# Redesigning a small binder, one trial at a time

The target was an OmpA family protein from Sphingomonas, possibly a single domain of it.

Target sequence: MLTSFLALLASAQAAAPPAPMMIFFDSGGREIRREWEPVLDEAAKTAAGGTRLRITGHSDRPGSAAVNRRFALGRAQVVADALVARGVPRAALTVVSEGEDNPFVPTADGVREIQNRRVDILPE

Starting binder: QDKEELMIHMLAYLRMKIKGFPPISPEDGFKIFKKLGIKTIADLIKYDKNKIKKEVEEFKKKQ

Everything I say about structure or binding comes from computed models, and none of it has been tested at the bench.

## Trial 1: p.Leu6Tyr/p.Met16Tyr

Binding by the p.Leu6Tyr/p.Met16Tyr variant was predicted to resemble that of the incumbent, here the starting design, which stayed in place. Both residues sat on the binder's first helix. Leu6 had packed against the target's Glu35 and Trp36, and Tyr6 did the same. Met16 had lain against Met22, Phe104 and Arg118; Tyr16 kept the first two, left Arg118, and reached Pro20, Met21 and Asp120. Presumably tyrosine's ring offered enough nonpolar surface to stand in for either side chain.

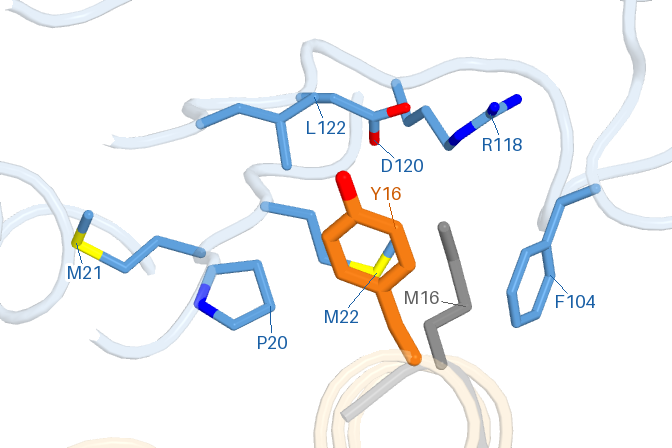
Close-up of p.Met16Tyr, with the old side chain in gray, the new one in orange, and target residues including Met22, Phe104 and Arg118 in blue. Dashes in these pictures mark polar contacts in a single prediction; the text goes by what most predictions agree on, which may be fewer bonds.

## Trial 2: p.Glu5Asp/p.Ile41Leu

Seemingly, the p.Glu5Asp/p.Ile41Leu variant's predicted affinity for the target, compared with that of the incumbent, was far lower, and neither mutation was kept. Glu5, on helix 1, had packed on the target's Ile114 despite sitting near the like-charged Asp26. Ile41, on helix 3, had covered Glu35 and Trp36. The model could not place the variant reliably, so its new contacts can't be read. Aspartate's shorter side chain may have reached Ile114 less well, but the pair doesn't tell us which mutation did the harm.

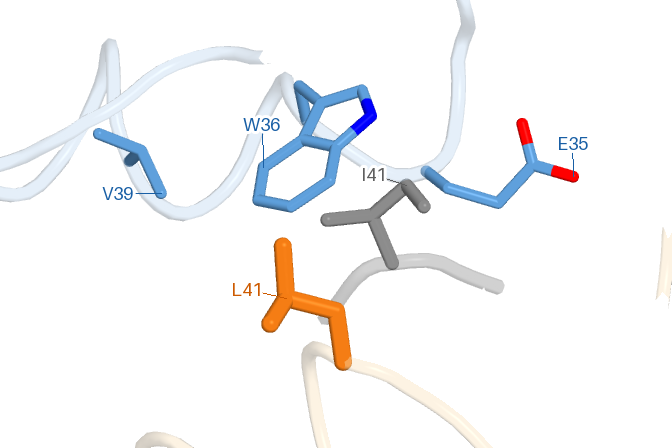
Close-up of p.Ile41Leu beside the target's Glu35, Trp36 and Val39.

## Trial 3: p.Lys17Arg/p.Lys34Glu

Here's the takeaway for p.Lys17Arg/p.Lys34Glu: binding was predicted to improve, and both mutations were carried forward. Lys17, on helix 1, had packed on the target's Ala19 and Met22 and hydrogen-bonded to the backbone of Pro20. Arg17 kept the hydrogen bond and Ala19 but gave up Met22. Residue 34, on helix 2, had no steady target contact before or after. The contacts don't explain the gain; they show only that arginine, also positively charged, could preserve the link to Pro20.

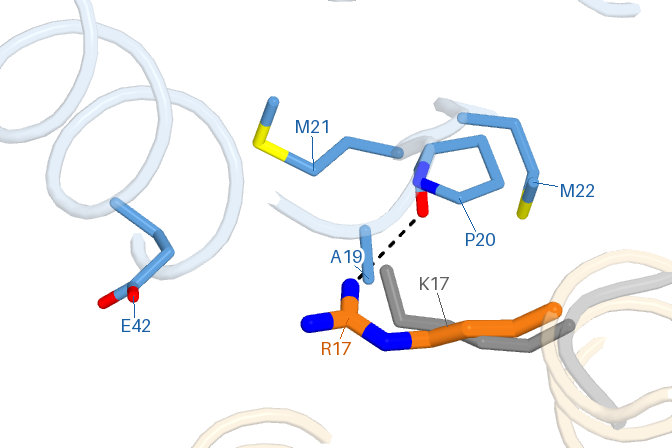
Close-up of p.Lys17Arg with the target's Ala19, Pro20, Met21, Met22 and Glu42.

## Trial 4: p.Ile8Lys/p.Ile45Thr

The p.Ile8Lys/p.Ile45Thr variant's affinity for the target was estimated to be far lower than that of the incumbent, so both positions stayed isoleucine. Ile8, on helix 1, had packed on the target's Ile114 and Gln115. Lys8 still did, and its backbone gained a hydrogen bond to Gln115. On helix 3, Ile45 had packed on Pro38 and Val39, whereas Thr45 only grazed them and Glu42. The likelier weakness is that threonine, smaller and more polar, covered that nonpolar patch poorly, though the lysine's share is unknown.

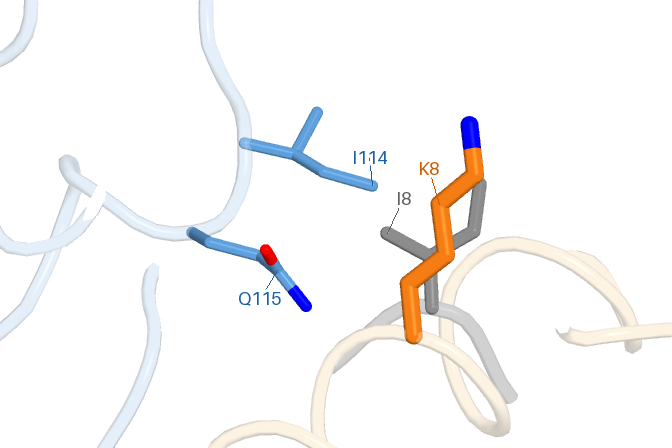
Close-up of p.Ile8Lys with the target's Ile114 and Gln115.

## Trial 5: p.His9Gly/p.Arg17Ile

Were the binder to take on p.His9Gly/p.Arg17Ile, the predicted result would be a large loss of binding, and the incumbent stood. On helix 1, His9 had packed on the target's Phe24, Trp36 and Ile114 and hydrogen-bonded to the backbone of Ile114. Arg17 had held Ala19 and the backbone of Pro20. No trustworthy placement came out for the variant. Neither glycine nor isoleucine has a side chain able to make those hydrogen bonds, which may have contributed.

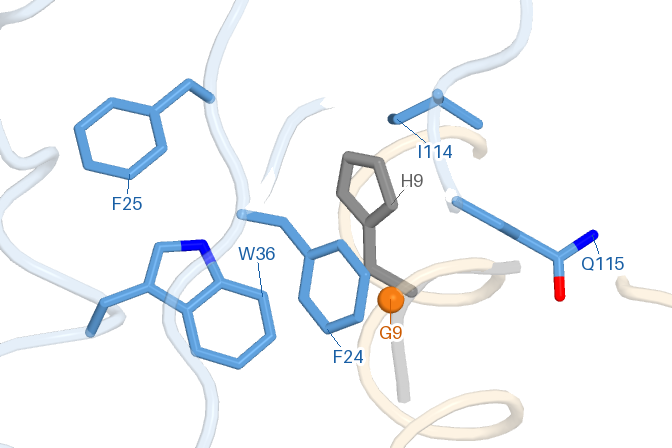
Close-up of p.His9Gly with the target's Phe24, Phe25, Trp36, Ile114 and Gln115.

## Trial 6: p.Ile41Met

For this binder, p.Ile41Met was predicted to help binding, and it joined the incumbent. This mutation, on helix 3, was made alone, so the credit is its own. Ile41 had packed on the target's Glu35 and Trp36. Met41 kept Trp36 and exchanged Glu35 for Pro38, while Tyr13 picked up Met21 and Ile45 picked up Glu42. My inference is that methionine's long, flexible, nonpolar chain suited the surface of Trp36 and Pro38.

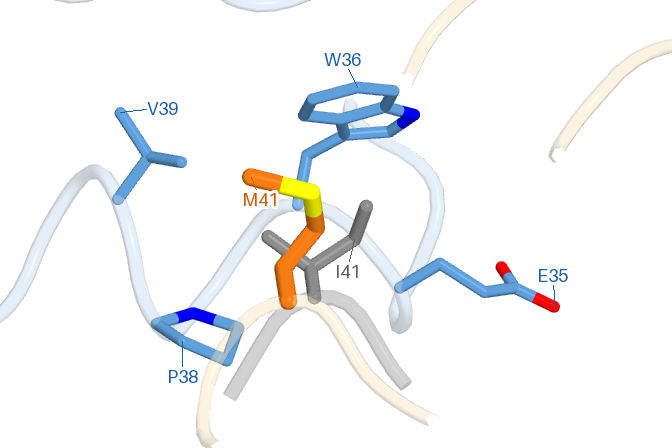
Close-up of p.Ile41Met with the target's Glu35, Trp36, Pro38 and Val39.

## Trial 7: p.His9Phe/p.Ile45Arg

Binding by the p.His9Phe/p.Ile45Arg variant was predicted to trail that of the incumbent by a wide margin, and neither mutation was adopted. His9 had combined packing on the target's Phe24, Trp36 and Ile114 with a hydrogen bond to Ile114's backbone. Ile45 had covered Pro38, Val39 and Glu42. The variant's position on the target was too uncertain to read. Phenylalanine keeps an aromatic ring but cannot make the side-chain hydrogen bond, one plausible cost alongside the arginine's unknown effect.

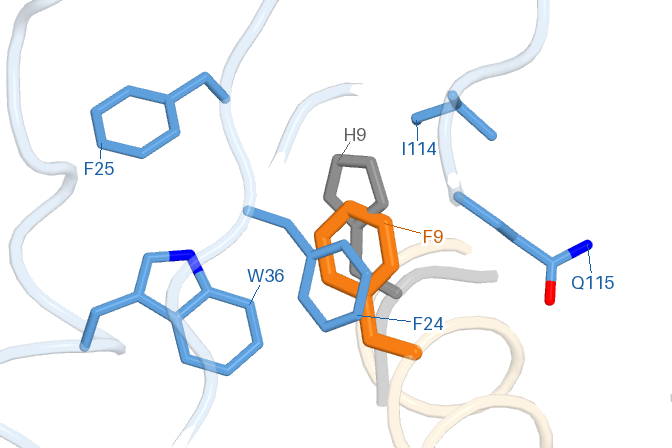
Close-up of p.His9Phe with the target's Phe24, Phe25, Trp36, Ile114 and Gln115.

## Trial 8: p.Glu5Tyr/p.Ile45His

Seemingly, the p.Glu5Tyr/p.Ile45His variant's predicted affinity for the target, compared with that of the incumbent, was much lower; the incumbent was unchanged. Glu5 had leaned on the target's Ile114 near Asp26, and Ile45 had packed on Pro38, Val39 and Glu42. With the mutations in, the model lost its confidence in where the binder sat. Histidine is more polar than isoleucine, perhaps a poor match for Pro38 and Val39, but Tyr5 could equally have been at fault.

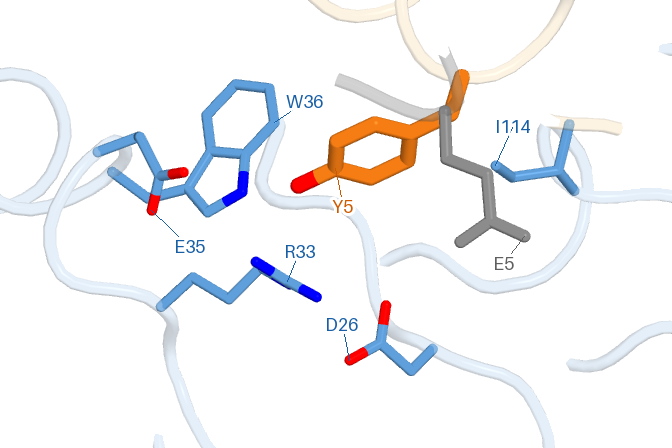
Close-up of p.Glu5Tyr with the target's Asp26, Arg33, Glu35, Trp36 and Ile114.

## Trial 9: p.Ala12Pro/p.Met16Ala

Here's the takeaway for p.Ala12Pro/p.Met16Ala: binding was predicted to deteriorate severely, and both were dropped. Ala12, midway along helix 1, had packed on the target's Phe24 and Gln115. Met16, one turn on, had covered Met22, Phe104 and Arg118. The variant had no dependable placement. Proline inside a helix tends to disrupt it, so Pro12 is a natural suspect, though the trial didn't separate it from the loss of methionine's bulk.

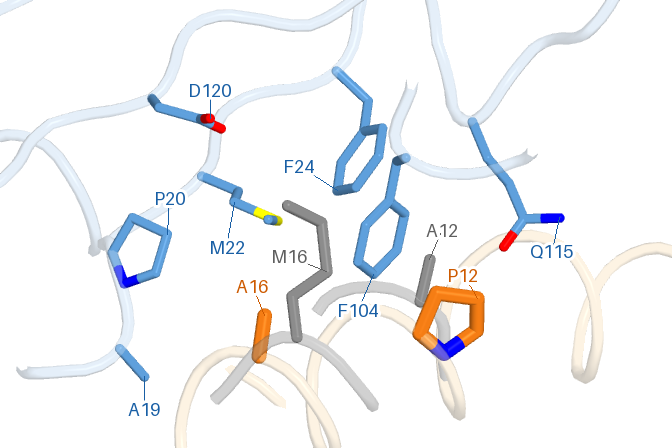
Close-up of p.Met16Ala and p.Ala12Pro, with target residues including Met22, Phe24, Phe104 and Gln115.

## Trial 10: p.Ile45Leu

The p.Ile45Leu variant's affinity for the target was estimated to be close to that of the incumbent, which kept its isoleucine. Made alone on helix 3, this mutation preserved packing on the target's Pro38 and Val39 but lost Glu42. Elsewhere, Tyr13 gained Phe24 and Arg15 gained a hydrogen bond to Gln115. Leucine and isoleucine are similarly sized and nonpolar, which probably explains the even result.

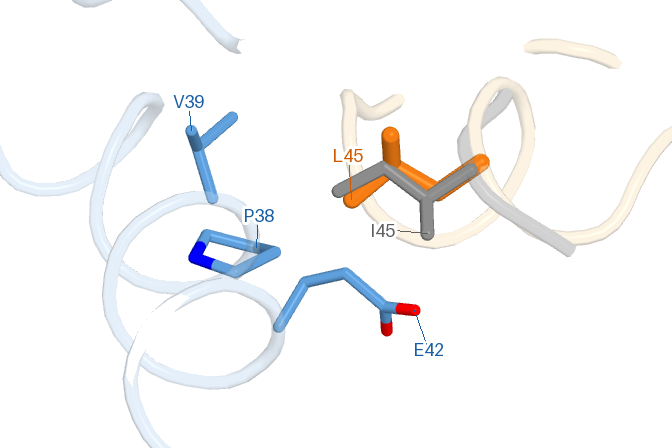
Close-up of p.Ile45Leu with the target's Pro38, Val39 and Glu42.

## Trial 11: p.Met16Glu/p.Ile45Phe

Were the binder to take on p.Met16Glu/p.Ile45Phe, the predicted result would be a large loss of binding, and neither went forward. Met16 had packed on the target's Met22, Phe104 and Arg118, and Ile45 on Pro38, Val39 and Glu42. Again the modeled placement was unreliable. A negative charge might welcome Arg118, but it suits Met22 and Phe104 badly; that is a possible reason, with Phe45's part unresolved.

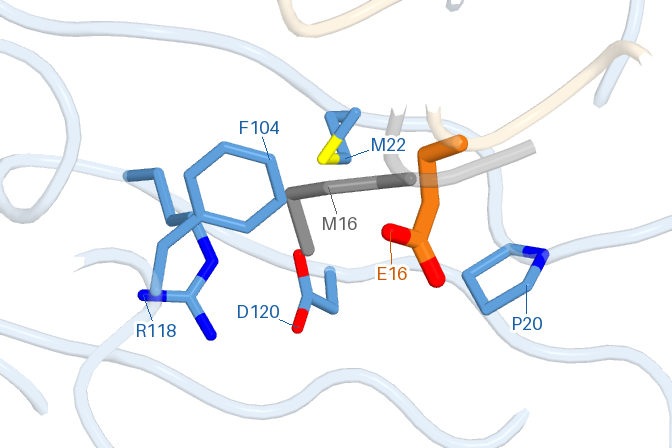
Close-up of p.Met16Glu with the target's Pro20, Met22, Phe104, Arg118 and Asp120.

## Trial 12: p.His9Tyr/p.Met41Leu

For this binder, p.His9Tyr/p.Met41Leu was predicted to hinder binding greatly, so His9 and Met41 remained. His9 had packed on the target's Phe24, Trp36 and Ile114 while hydrogen-bonding to Ile114's backbone; Met41 had packed on Trp36 and Pro38. The new contacts couldn't be assigned with confidence. Tyrosine is bulkier than histidine and may have fitted poorly, but Leu41 changed at the same time.

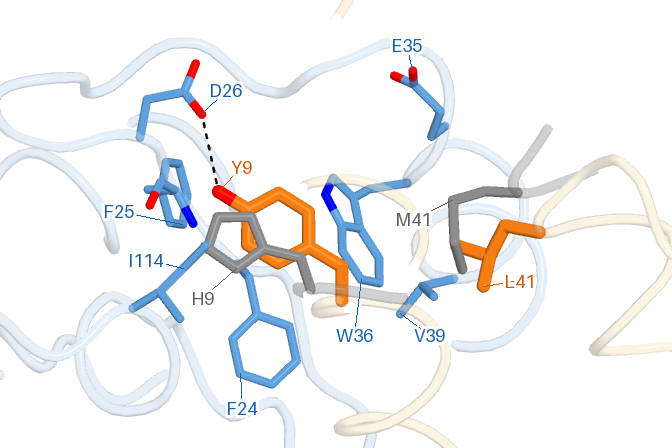
Close-up of p.His9Tyr and p.Met41Leu, with target residues including Phe24, Trp36 and Ile114.

## Trial 13: p.Tyr13Phe/p.Ala42Val

Binding by the p.Tyr13Phe/p.Ala42Val variant was predicted to fall far short of the incumbent's, and both mutations were left behind. Tyr13, on helix 1, had packed on the target's Met21, Met22 and Val39; Ala42, on helix 3, had rested against Pro38. The model offered no secure placement. Valine's extra bulk could have crowded Pro38, but the earlier contacts don't show why this pair should cost so much.

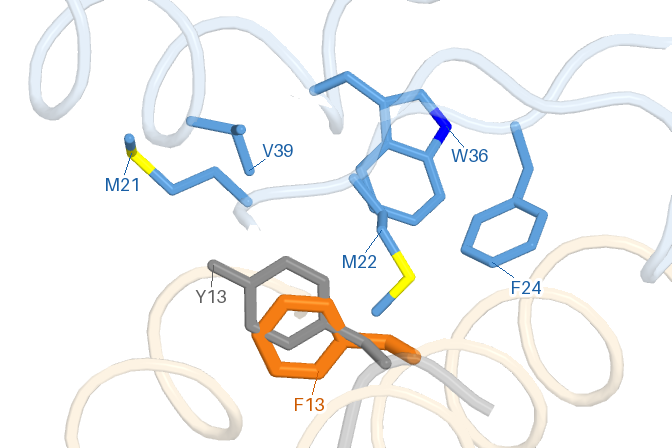
Close-up of p.Tyr13Phe with the target's Met21, Met22, Phe24, Trp36 and Val39.

## Trial 14: p.His9Gln/p.Met16Gly

Seemingly, the p.His9Gln/p.Met16Gly variant's predicted affinity for the target, compared with that of the incumbent, was higher, and both mutations were carried forward. Gln9 reproduced all of His9's contacts: Phe24, Trp36 and Ile114, plus the hydrogen bond to Ile114's backbone. Gly16 had only faint contact with Ala19, Pro20, Met22 and Phe104, where Met16 had packed firmly. Meanwhile Arg17 gained packing on Pro20 and Met21, and Arg15 a hydrogen bond to Gln115. Glycine's small size may have made room for Arg17, though the two mutations' shares can't be divided.

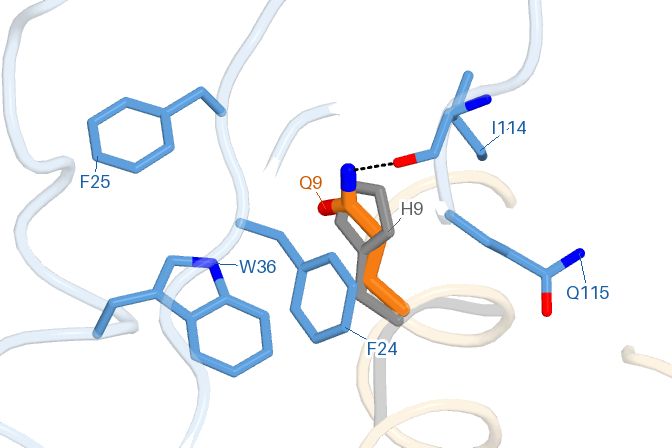
Close-up of p.His9Gln with the target's Phe24, Phe25, Trp36, Ile114 and Gln115.

## Trial 15: p.Gln1Leu/p.Ala42Gly

Here's the takeaway for p.Gln1Leu/p.Ala42Gly: binding was predicted to hold steady, and the incumbent was retained. Gln1, in the loop before helix 1, had packed on and hydrogen-bonded to the target's Arg33. Leu1, with no polar side-chain group, merely skimmed Arg33 and Asp26. Gly42 likewise touched Pro38 more lightly than Ala42 had. Perhaps these contacts contributed little to begin with.

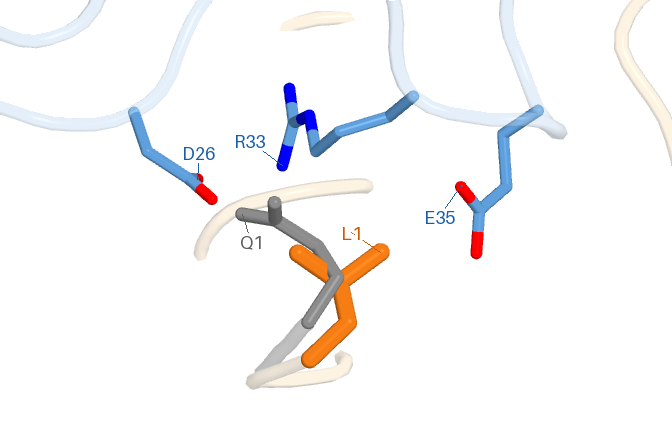
Close-up of p.Gln1Leu with the target's Asp26, Arg33 and Glu35.

## Trial 16: p.Gly16Leu/p.Ile45Trp

The p.Gly16Leu/p.Ile45Trp variant's affinity for the target was estimated to be far lower than that of the incumbent, which held its place. Yet Leu16 packed on the target's Met22, Phe104 and Arg118, and Trp45 on Trp36, Pro38 and Val39, losing only Glu42. Around them, Leu6 let go of Trp36, and Gln9 swapped its hydrogen bond from Ile114's backbone to Phe25's. Those shifts hint at a disturbed fit, but the contacts don't account for so large a drop.

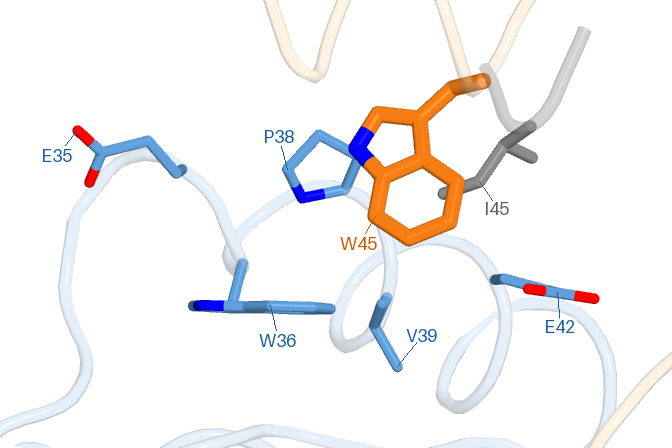
Close-up of p.Ile45Trp with the target's Glu35, Trp36, Pro38, Val39 and Glu42.

## Trial 17: p.Ala12Met

Were the binder to take on p.Ala12Met, the predicted result would be a large loss of binding; alanine stayed. This was a lone mutation on helix 1. Met12 touched the same target residues as Ala12: Phe24, Phe104 and Gln115. Its neighbors suffered, with Gln9 losing Ile114 and Arg15 losing both Phe104 and its hydrogen bond to Gln115. The likely reason is size: methionine probably took up room that alanine left free.

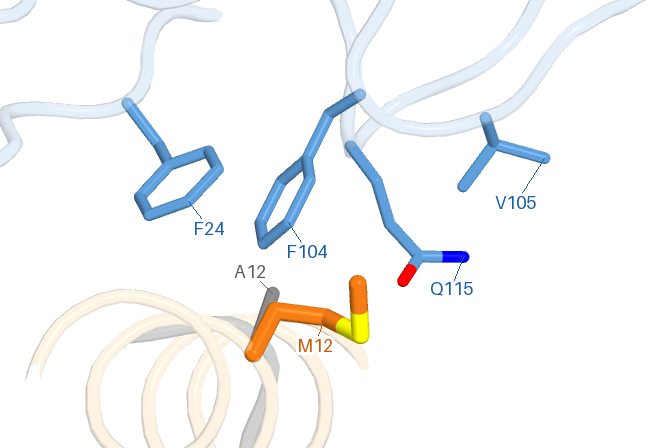
Close-up of p.Ala12Met with the target's Phe24, Phe104, Val105 and Gln115.

## Trial 18: p.Gln9Lys/p.Arg17Thr

For this binder, p.Gln9Lys/p.Arg17Thr was predicted to be binding-neutral, and the incumbent didn't change. Lys9 kept the packing on the target's Phe24, Trp36 and Ile114, and replaced the hydrogen bond to Ile114's backbone with a salt bridge to Asp26. Thr17 retained only Met22, losing Arg17's hydrogen bonds to the backbones of Ala19 and Pro20. Perhaps the new charge pairing offset that loss.

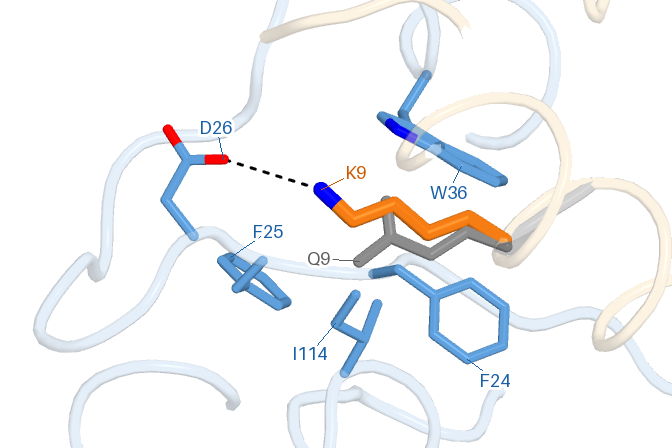
Close-up of p.Gln9Lys with the target's Phe24, Phe25, Asp26, Trp36 and Ile114.

## Trial 19: p.Ile8Asn/p.Arg15Tyr

Binding by the p.Ile8Asn/p.Arg15Tyr variant was predicted to trail that of the incumbent, and neither mutation was kept. Ile8 had packed on the target's Ile114 and Gln115; Asn8 just brushed Ile114. Arg15 had packed on Phe104 and hydrogen-bonded to Gln115; Tyr15 only packed on Gln115. New salt bridges, from Asp2 to Arg33 and Glu5 to Arg117, were evidently not enough in the model. Polar asparagine was probably a weak substitute against Ile114.

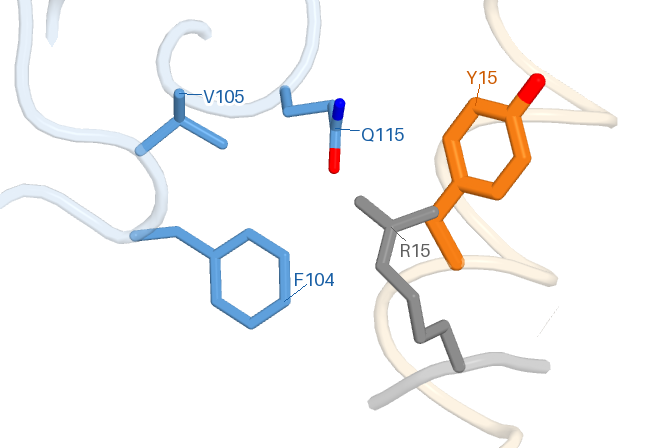
Close-up of p.Arg15Tyr with the target's Phe104, Val105 and Gln115.

## The design that came out ahead

The overall best was the variant from trial 14, carrying p.His9Gln, p.Met16Gly, p.Lys17Arg, p.Lys34Glu and p.Ile41Met. It was predicted to bind far better than the starting design.

Final binder: QDKEELMIQMLAYLRGRIKGFPPISPEDGFKIFEKLGIKTMADLIKYDKNKIKKEVEEFKKKQ

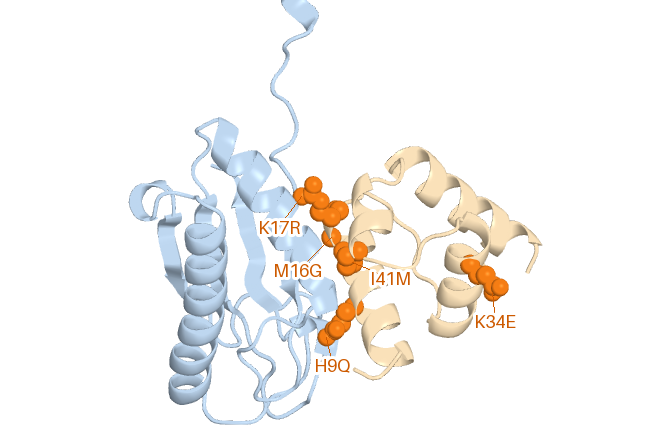
The whole final complex, with the target in pale blue, the binder in pale orange, and the side chains that differ from the start shown as orange spheres.

## What this target wants from a binder

The predictions favor a first helix that mixes nonpolar packing with a few well-placed polar groups. Position 9 faces the target's Phe24, Trp36 and Ile114, and wants a side chain that can pack there and also make a polar link: glutamine did so in the best design, and lysine held level. Glycine, phenylalanine and tyrosine all appeared in poor variants, always with a partner mutation.

Position 12 calls for something small. Methionine alone was costly there, and proline is best avoided within the helix. Position 16 is harder to read: glycine came with a gain and tyrosine with no change, while alanine, glutamate and leucine appeared in losing pairs. At position 17, arginine can hold the backbones of Ala19 and Pro20, although threonine was tolerated alongside Lys9. Isoleucine at position 8 and arginine at position 15 look worth keeping, with the caveat that their replacements were never tested alone.

On the third helix, position 41 favors methionine against Trp36 and Pro38, the clearest single gain. Position 45 wants a mid-sized nonpolar side chain against Pro38 and Val39: isoleucine and leucine were equivalent, while polar, charged or large aromatic replacements occurred only in losing pairs. Position 42, beside Pro38, accepted alanine or glycine; valine is doubtful.

The last lesson is about counting contacts. Met12 and Trp45 both touched plenty of the target in variants that were predicted to bind far worse. A new side chain has to leave its neighbors' contacts intact as well as make its own.